Changing an antibody Fv against PurS

The surface this antibody covered on its target, the phosphoribosylformylglycinamidine synthase subunit PurS from Chitinophagaceae, consisted mainly of two loops and the edge of a helix. It mixed hydrophobic side chains with charged ones and exposed backbone.

Target sequence: MTYTVQVKVMPLKELLDPQGKAVMGGLQNLGLGNIQDVRVGKNITLQVEANTPDQAKAIAEEASKKLLANPVMEYFEVVIS

Starting Fv: VH: QVQLVQSGAEVKKPGSSVKVSCKASGGSISDYYISWVRQAPGQGLEWMGWISPADGKTNYAQKFQGRVIITADESSNTAYMELNSLKSEDTAVYYCAKIDLGNGSIFYHDESLALDIWGQGTMVTVSS VL: DIVLTQTPLSLPVSLGDQASISCRSSQSLDSGVAEIYLHWYLQKPGQSPKLLIYKVSNRDSGVPDRFSGSGSGTDFTLKISRVEAEDLGVYFCSQVQRSLRTTFGAGTKLELK

In silico complex, binder last:
């Protein structure tokens, strides 16, 4: 059975996000100065063959640990839609 | 190009404190992290901690937790490392260095996280 | 913290020799296929360290192609194909782990015999 799994990858909360800083500067130049912080991440959609939703989630978590997230700078969250 | 210039050599007595400065030029210090690394005479490199000058967040090596205070002053474009309760084994050259966070590309990972630019070093001698 | 063990601690050479320096980590540094934050620095006598190789195998700008880095897991190597006088000094490996916490190897002194 194929499950659609979302993997949300974000920069660690204690770290500066250079992409977010660049986006915030651009938004301020466009007159959106009330935006005080921007953090940019990835949403990765997987199609996973598995017997159960829990198995599909476990496969996605393994993929995230091995490749999809950089554990030095990022954390991830797995959600089954 | 970013350059880091440190304050001059210091001679200190045991039990006192030292505060070394690290002034950036060629860019805003708030665009990157500053790491502090020391080197005792004839020995290797020892990481002390880093600061994010943009928000003042720090991370210290466990060995220095409680003795080191790393700060930054955005208006003077300068980072500081203060080491308290000095002992003779704190005699070392103290370096500041920039952590390379990359250029903020949305298309690929271009950060190295290496210490790509180093200050000239500040000799701190602790003797009675 | 991750411990980096460099071997040898001293490497006497003649100019023109090949040189090979090992860095072994106490834990695997594999953090995804492309993201191994193992770096090499050269500290020439009387100077600050300078970045030489970043992320295992990438030469920093201006570093000659006689320098190469390789490795994975726990075992990493820096090679110099033909040692020149300006290559003498102390080589340090370094790793960056979660939250940018950093450790260094003890260093390898490349010196004339």
């Amino acid at each position: 059975m194929t499950y659609t799994v979302q993997v949300k990858v974000m920069p660690l909360k204690e770290l500066l996000d250079p992409q977010g800083k660049a986006v915030m500067g651009g938004l301020q130049n466009l007159g959106l100065g009330n935006i005080q912080d921007v953090r940019v991440g990835k949403n990765i959609t997987l199609q996973v063959e598995a017997n159960t939703p829990d198995q599909a989630k476990a496969i996605a978590e393994e993929a995230s640990k091995k490749l999809l997230a950089n554990p030095v700078m990022e954390y991830f969250e797995v959600v089954i839609s | 190009q970013v350059q880091l210039v440190q304050s001059g050599a210091e001679v200190k007595k045991p039990g006192s404190s030292v505060k070394v400065s690290c002034k950036a030029s060629g860019g805003s210090i708030s665009d990157y992290y500053i790491s502090w690394v020391r080197q005792a005479p004839g020995q290797g490199l020892e990481w002390m901690g880093w600061i994010s000058p943009a928000d003042g967040k720090t991370n210290y090596a466990q060995k220095f937790q409680g003795r080191v205070i790393i700060t930054a002053d955005e208006s003077s474009n300068t980072a500081y490392m203060e080491l308290n309760s000095l002992k003779s084994e704190d005699t070392a050259v103290y370096y500041c260095a920039k952590i390379d966070l990359g250029n903020g590309s949305i298309f690929y990972h271009d950060e190295s996280l290496a210490l790509d630019i180093w200050g000239q070093g500040t000799m701190v001698t602790v003797s009675s | 913290d991750i411990v980096l063990t460099q071997t040898p601690l001293s490497l006497p050479v003649s100019l023109g020799d090949q040189a090979s320096i090992s860095c072994r980590s106490s834990q695997s540094l594999d953090s995804g296929v492309a993201e191994i934050y193992l770096h090499w620095y050269l500290q020439k006598p009387g100077q600050s360290p300078k970045l030489l190789i970043y992320k295992v195998s990438n030469r920093d700008s201006g570093v000659p192609d006689r320098f190469s880095g390789s490795g994975s897991g726990t075992d990493f190597t820096l090679k110099i194909s033909r040692v020149e006088a300006e290559d003498l000094g102390v080589y340090f490996c370094s790793q960056v782990q979660r939250s940018l916490r950093t450790t260094f190897g003890a260093g390898t002194k490349l010196e004339l015999k």

Nothing was tested at the bench, so all structures and binding outcomes here were computed. Numbering runs sequentially along each chain.

The first mutant changed Y to I at heavy-chain position 33 and Y to F at light-chain position 37. The heavy-chain tyrosine had lain against target L15 and L16 and hydrogen-bonded to the L16 backbone, while the light-chain one bonded to target N70 and touched V72. Predicted binding was judged worse than for the start. No reliable pose emerged, but both changes removed a bonding hydroxyl, a plausible cost.

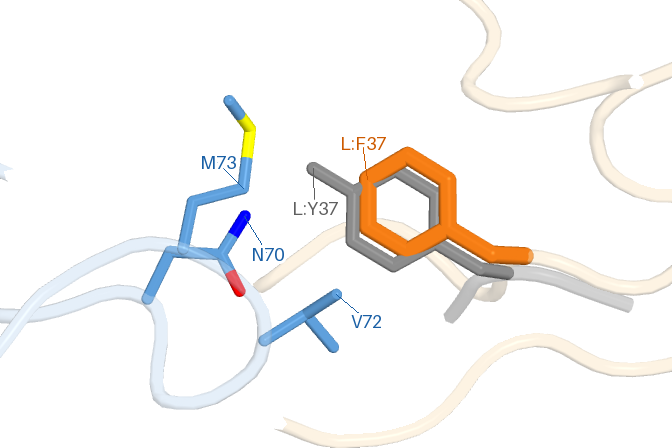
Y to F at light-chain position 37, with the old side chain gray, the new one orange, and target N70, V72 and M73 blue. These views use one predicted model apiece and draw its polar contacts as dashes; the text counts only contacts that most of the models share.

Next came heavy-chain S to R at position 30 and E to D at 111, with light-chain Y to W at 37 and L to Y at 100. The old residues had contacted, respectively, target K21, M73, the N70 and V72 pair, and L15. The modelled effect was to weaken binding. The pose was uncertain, so crowding by the larger rings was only a guess.

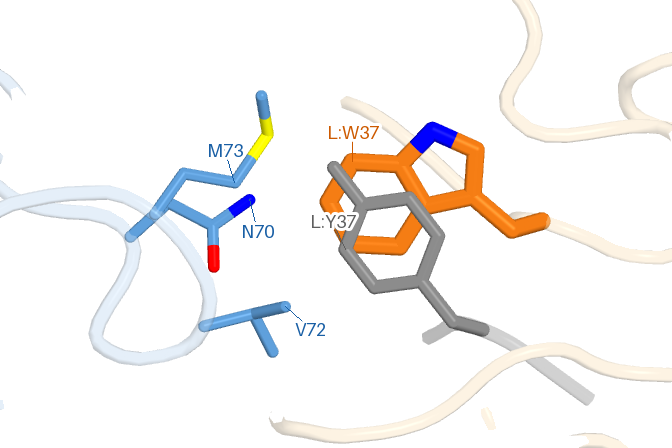
Y to W at light-chain position 37, with target N70, V72 and M73.

The third mutant changed I to L at heavy-chain position 106, which rested on target Q19, and G to D at light-chain position 32, which grazed target K66. The computed interaction lost strength against the running best. Without a dependable structure, the contacts offered no explanation.

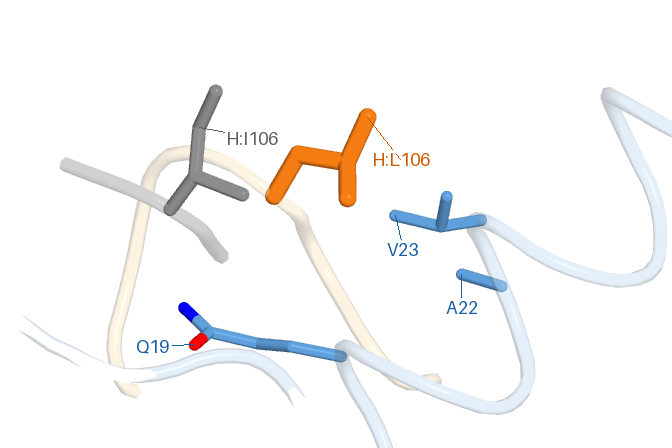
I to L at heavy-chain position 106, with target Q19, A22 and V23.

The fourth combined heavy-chain S to D at position 30, D to S at 31 and S to R at 105 with light-chain S to L at 99. The first two had held target K21 by a backbone hydrogen bond and a salt bridge, and the third brushed target Q19. The light-chain serine had bonded to target E14 and, backbone to backbone, V72. Predicted binding strength seemed level with the running best, so the starting design stayed. The pose was unresolved, and gains may have offset losses.

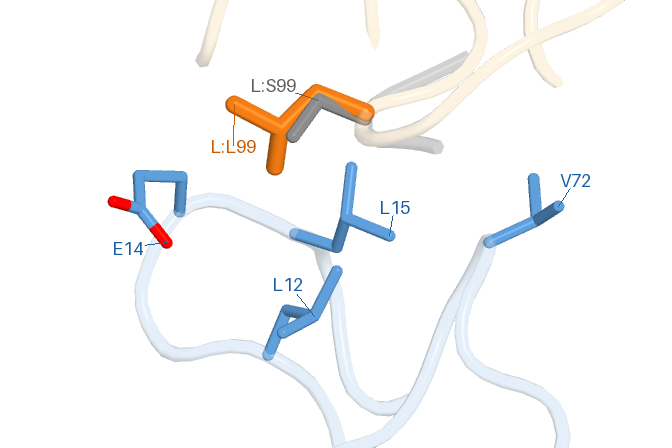
S to L at light-chain position 99, with target L12, E14, L15 and V72.

Another mutant took heavy-chain Y to V at position 33 and K to H at 57, plus light-chain G to Y at 32 and S to T at 99. The heavy-chain pair had covered target K13 through L16, the glycine lay near target K66, and the serine bonded to target E14 and V72. Association was predicted to be disfavored relative to the running best. No pose could be trusted, though valine could not have replaced the tyrosine's hydrogen bond.

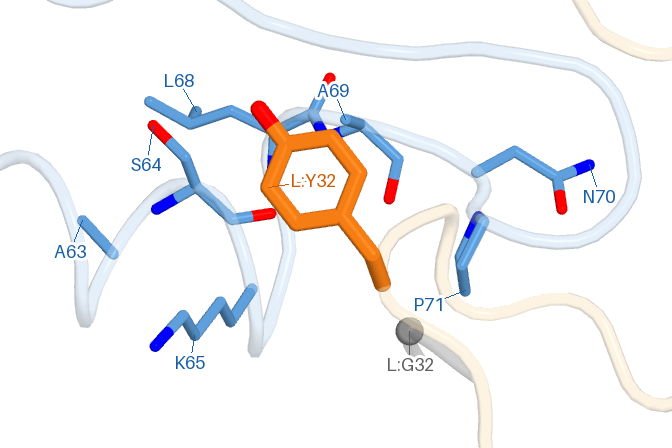
G to Y at light-chain position 32, laid onto the earlier pose, with target K65, L68, N70 and P71.

The sixth paired A to Y at heavy-chain position 54, which had no steady contact, with S to L at light-chain position 99, the partner of target E14 and V72. The modelled complex appeared more stable and became the running best. Heavy-chain Y54 now lay against target L16 and K21. Light-chain L99 kept the backbone bond to V72 and traded the E14 bond for packing against target L12, E14 and L15, while light-chain S31 left target P71. Extra buried nonpolar surface probably helped, though neither change was tested alone.

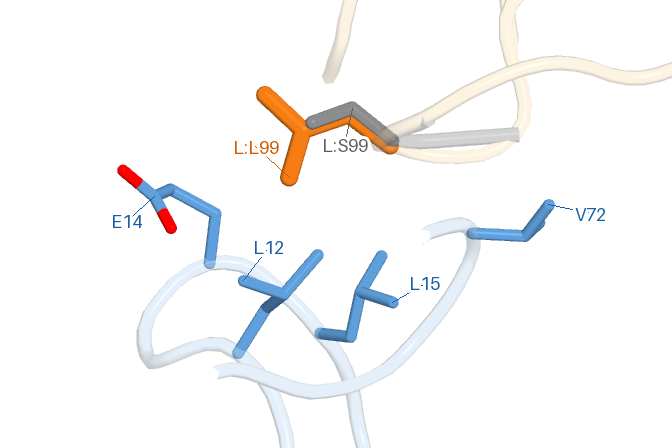
S to L at light-chain position 99, among target L12, E14, L15 and V72.

On that background came Y to Q at heavy-chain position 33 and Y to R at light-chain position 37, replacing the rings bonded to target L16 and N70. Predicted binding was judged far worse. There was no convincing pose, but flexible polar side chains may have been poor covers for target L16 and V72.

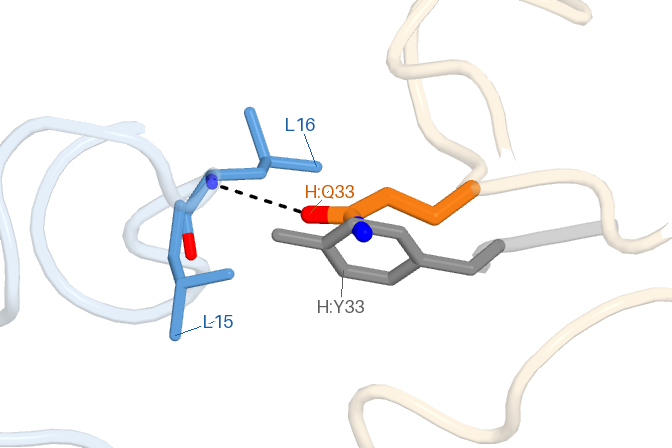
Y to Q at heavy-chain position 33, with target L15 and L16.

The eighth mutant carried heavy-chain S to I at position 30 and K to Q at 57, with light-chain V to K at 33 and Y to N at 37. The heavy-chain residues had contacted target K21, K13 and E14, the valine target K66 and L67, and the tyrosine target N70 and V72. The expected effect was to weaken binding. The geometry was uncertain, though asparagine may have been too short to stand in for tyrosine.

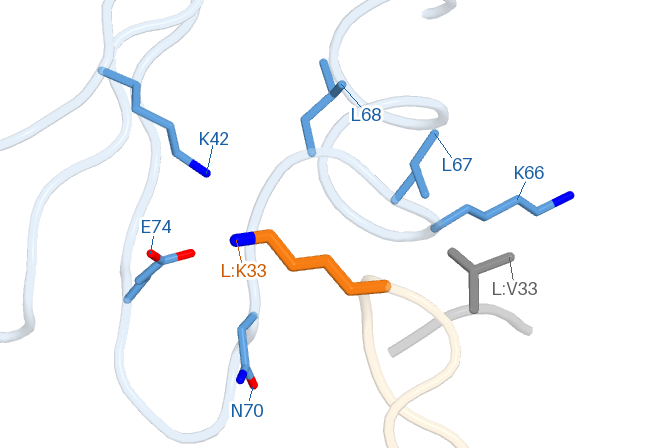
V to K at light-chain position 33, laid onto the earlier pose, with target K66, L67 and L68.

Then came G to N at heavy-chain position 104, which lacked a steady contact, and E to N at light-chain position 35, which skimmed target N70. The computed interaction gained strength, and both changes were kept. The asparagines only grazed target P18 and N70, respectively. Elsewhere, heavy-chain K57 gained contact with target L15 as heavy-chain Y33 lost it, and light-chain S31 returned to target P71. These shifts did not clearly explain the gain.

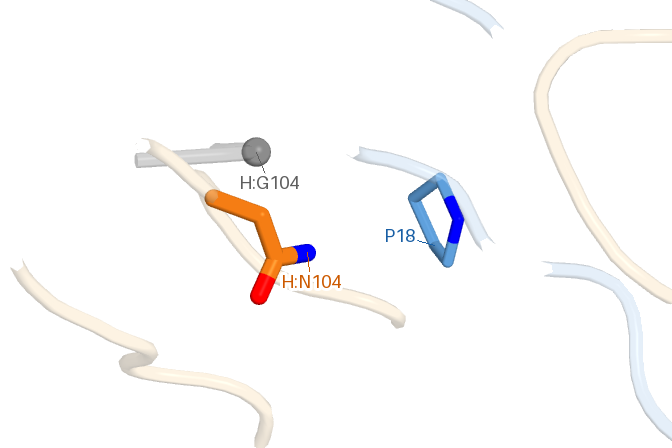
G to N at heavy-chain position 104, with target P18.

The tenth mutant had heavy-chain Y to D at position 54, K to R at 57 and S to P at 105, plus light-chain L to I at 99. On the target, the tyrosine had covered L16 and K21, the lysine E14 and L15, and the leucine L12, E14 and L15, while the serine's backbone bonded to Q19. Predicted binding strength seemed lower than for the running best. Heavy-chain D54 gained a salt bridge to target K21, but the arginine approached target R39, the proline lost the Q19 bond, and the isoleucine missed L12 and L15. Repulsion and thinner packing may have outweighed the bridge.

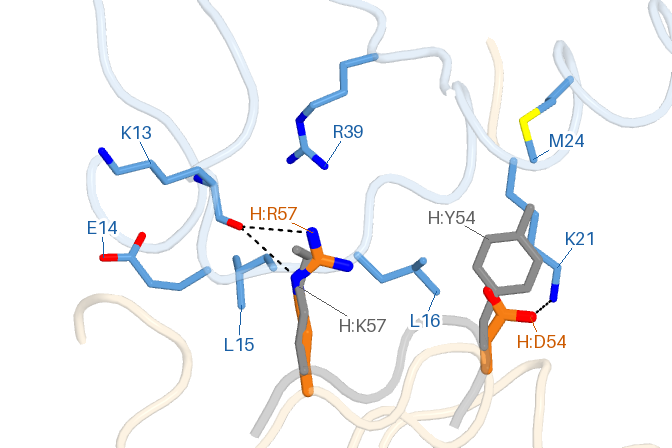
Heavy-chain K to R at position 57 and Y to D at 54, with target K13, L15, L16, K21 and R39.

The next combined heavy-chain Y to L at position 33, L to Y at 101 and E to A at 111 with light-chain V to P at 33. In that order, the old residues had bonded to the target L16 backbone, grazed L16 and P18, touched M73, and touched L67. Association was predicted to be favored, making this the running best. Heavy-chain Y101 took over the L16 backbone bond and packed against target L16, P18 and M73, and light-chain N35 gained a bond to target N70. The other three changed residues lost contact or loosened it, so the relocated tyrosine was a likely, though unisolated, contributor.

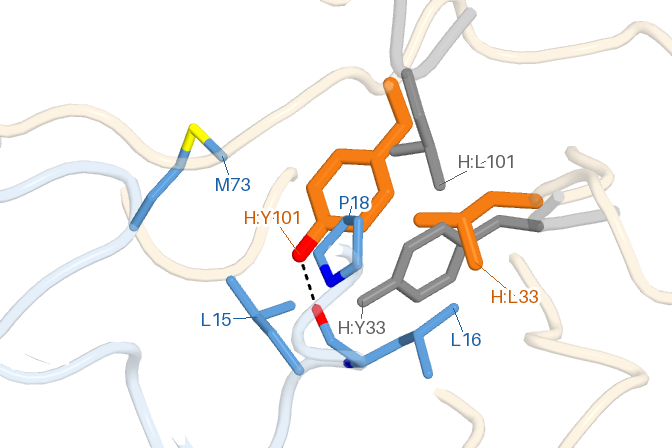
Heavy-chain L to Y at position 101 and Y to L at 33, with target L15, L16, P18 and M73.

The twelfth made heavy-chain changes of S to R at position 52, Y to G at 54, Y to L at 101 and N to T at 104. The tyrosines had covered target L16, P18, K21 and M73, whereas the serine and asparagine made only glancing contacts. The modelled complex appeared far less stable than the running best. The pose shifted, and heavy-chain R52 bonded to the target backbone from K13 to L15 but sat near target R39. The glycine made no steady contact and the leucine lacked the L16 bond, so lost rings and repulsion probably both mattered.

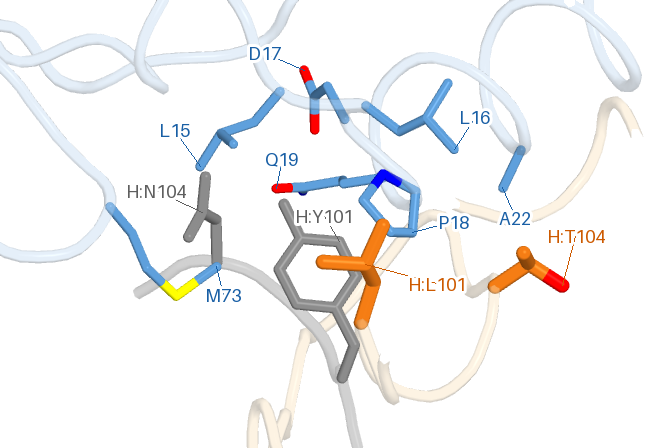
Heavy-chain Y to L at position 101 and N to T at 104, with target L16, P18 and M73.

Another mutant changed heavy-chain Y to G at position 108 and A to G at 114, with light-chain A to G at 34 and I to T at 36. None had steadily touched the target. Predicted binding was judged better, and all four were carried forward. The replacements made no steady contact either, though light-chain P33 settled against target L67 and heavy-chain K57 lost a bond to target K13. The contacts left this unexplained, and easier loop positioning was only a possibility.

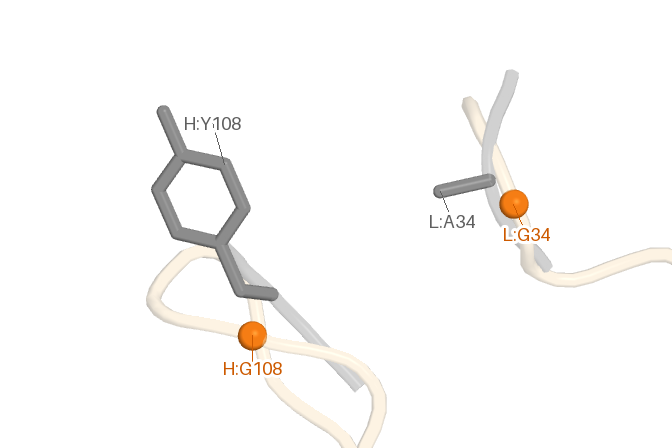
Y to G at heavy-chain position 108 and A to G at light-chain position 34, with no target residue close enough to draw.

Next were S to A at heavy-chain position 52, which brushed target L16, and R to P at light-chain position 98, which lay on target L12 and bonded to the backbone of P71 and E74. The predicted effect was to weaken binding greatly. The alanine made no steady contact, and the proline touched target P71 and V72 without those bonds. Losing arginine's link between the two target loops was the likeliest cause.

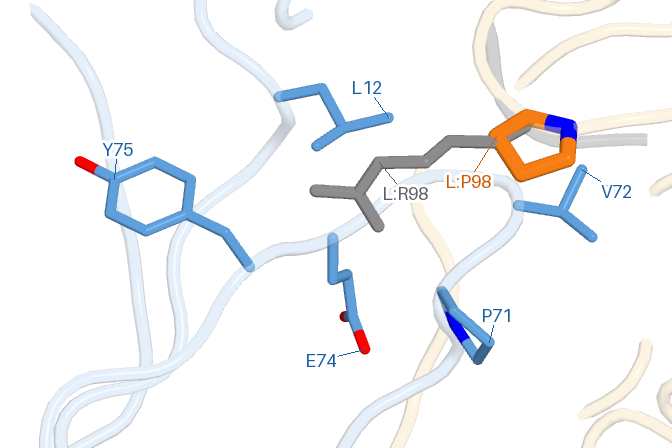
R to P at light-chain position 98, with target L12, P71, V72 and E74.

The fifteenth changed Y to L at heavy-chain position 101, the partner of target L16, P18 and M73, and Q to K at light-chain position 97, which skimmed target V72. The computed interaction lost much strength against the running best. Leucine still touched L16 and P18 but lost the backbone bond and M73, while the lysine stayed peripheral. That suggested the missing tyrosine, without excluding the added charge.

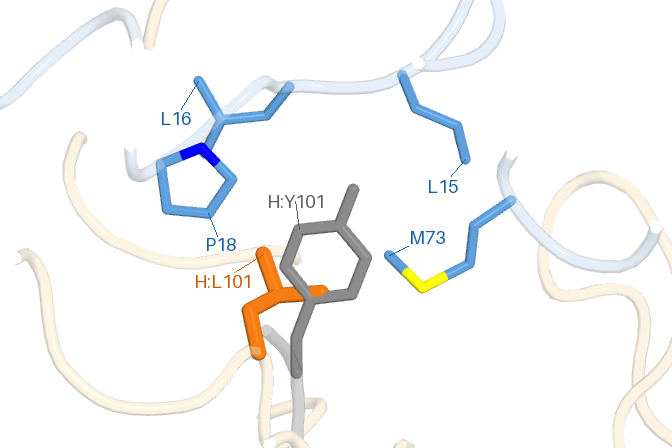
Y to L at heavy-chain position 101, with target L15, L16, P18 and M73.

The sixteenth carried heavy-chain S to T at position 30, Y to D at 101 and G to W at 102, plus light-chain L to I at 100. On the target, the serine had bonded to K21, the tyrosine held L16, P18 and M73, the glycine grazed the latter two, and the leucine touched L15. Association was predicted to be disfavored relative to the running best. Threonine and isoleucine preserved the old contacts, and tryptophan covered P18 and M73, but aspartate made no steady contact. The new ring apparently could not make up for releasing L16.

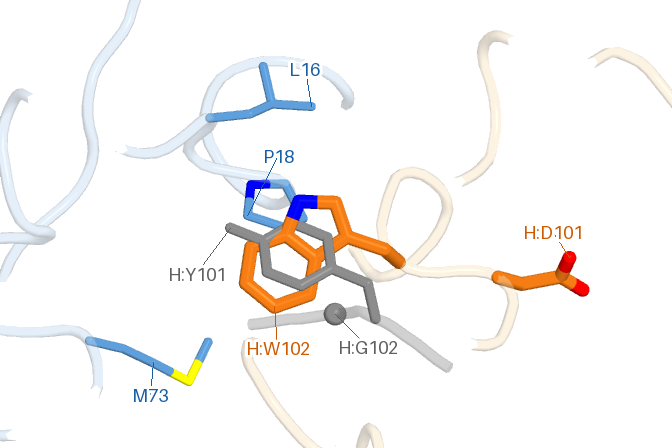
Heavy-chain Y to D at position 101 and G to W at 102, with the old binder laid onto the new pose beside target L16, P18 and M73.

The best design overall was the thirteenth mutant, with a confidently modelled interface and far better predicted binding than the start: VH: QVQLVQSGAEVKKPGSSVKVSCKASGGSISDYLISWVRQAPGQGLEWMGWISPYDGKTNYAQKFQGRVIITADESSNTAYMELNSLKSEDTAVYYCAKIDYGNNSIFGHDASLGLDIWGQGTMVTVSS VL: DIVLTQTPLSLPVSLGDQASISCRSSQSLDSGPGNTYLHWYLQKPGQSPKLLIYKVSNRDSGVPDRFSGSGSGTDFTLKISRVEAEDLGVYFCSQVQRLLRTTFGAGTKLELK

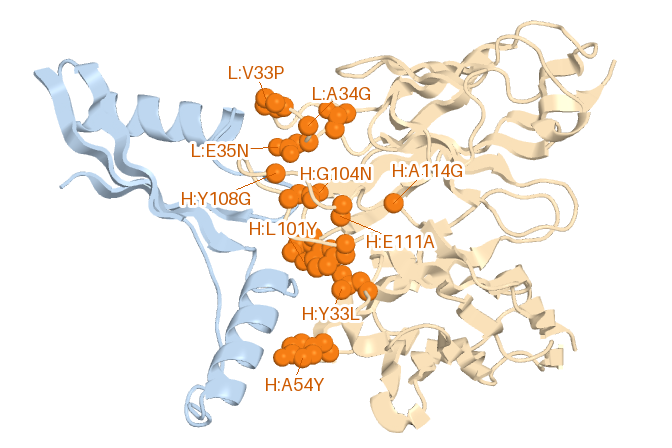
The whole final complex, with the target pale blue, the binder pale orange and side chains differing from the start as orange spheres.

The predictions favored nonpolar cover for target L12, L15 and L16, supplied by light-chain L99 and L100 and heavy-chain L33, W50 and Y54. They also favored side chains that both packed and hydrogen-bonded: heavy-chain Y101 at target L16, light-chain R98 across target L12, P71 and E74, and light-chain Y37 at target N70 and V72. In the final model, heavy-chain D31 also paired with target K21, and heavy-chain N103 bonded to target D17 and Q19.

Because changes always came in groups, the lessons about single positions remained inferences. The predictions argued against leaving the target L16 backbone without a tyrosine partner, replacing light-chain Y37 or R98, and placing arginine near target R39 from heavy-chain position 52 or 57.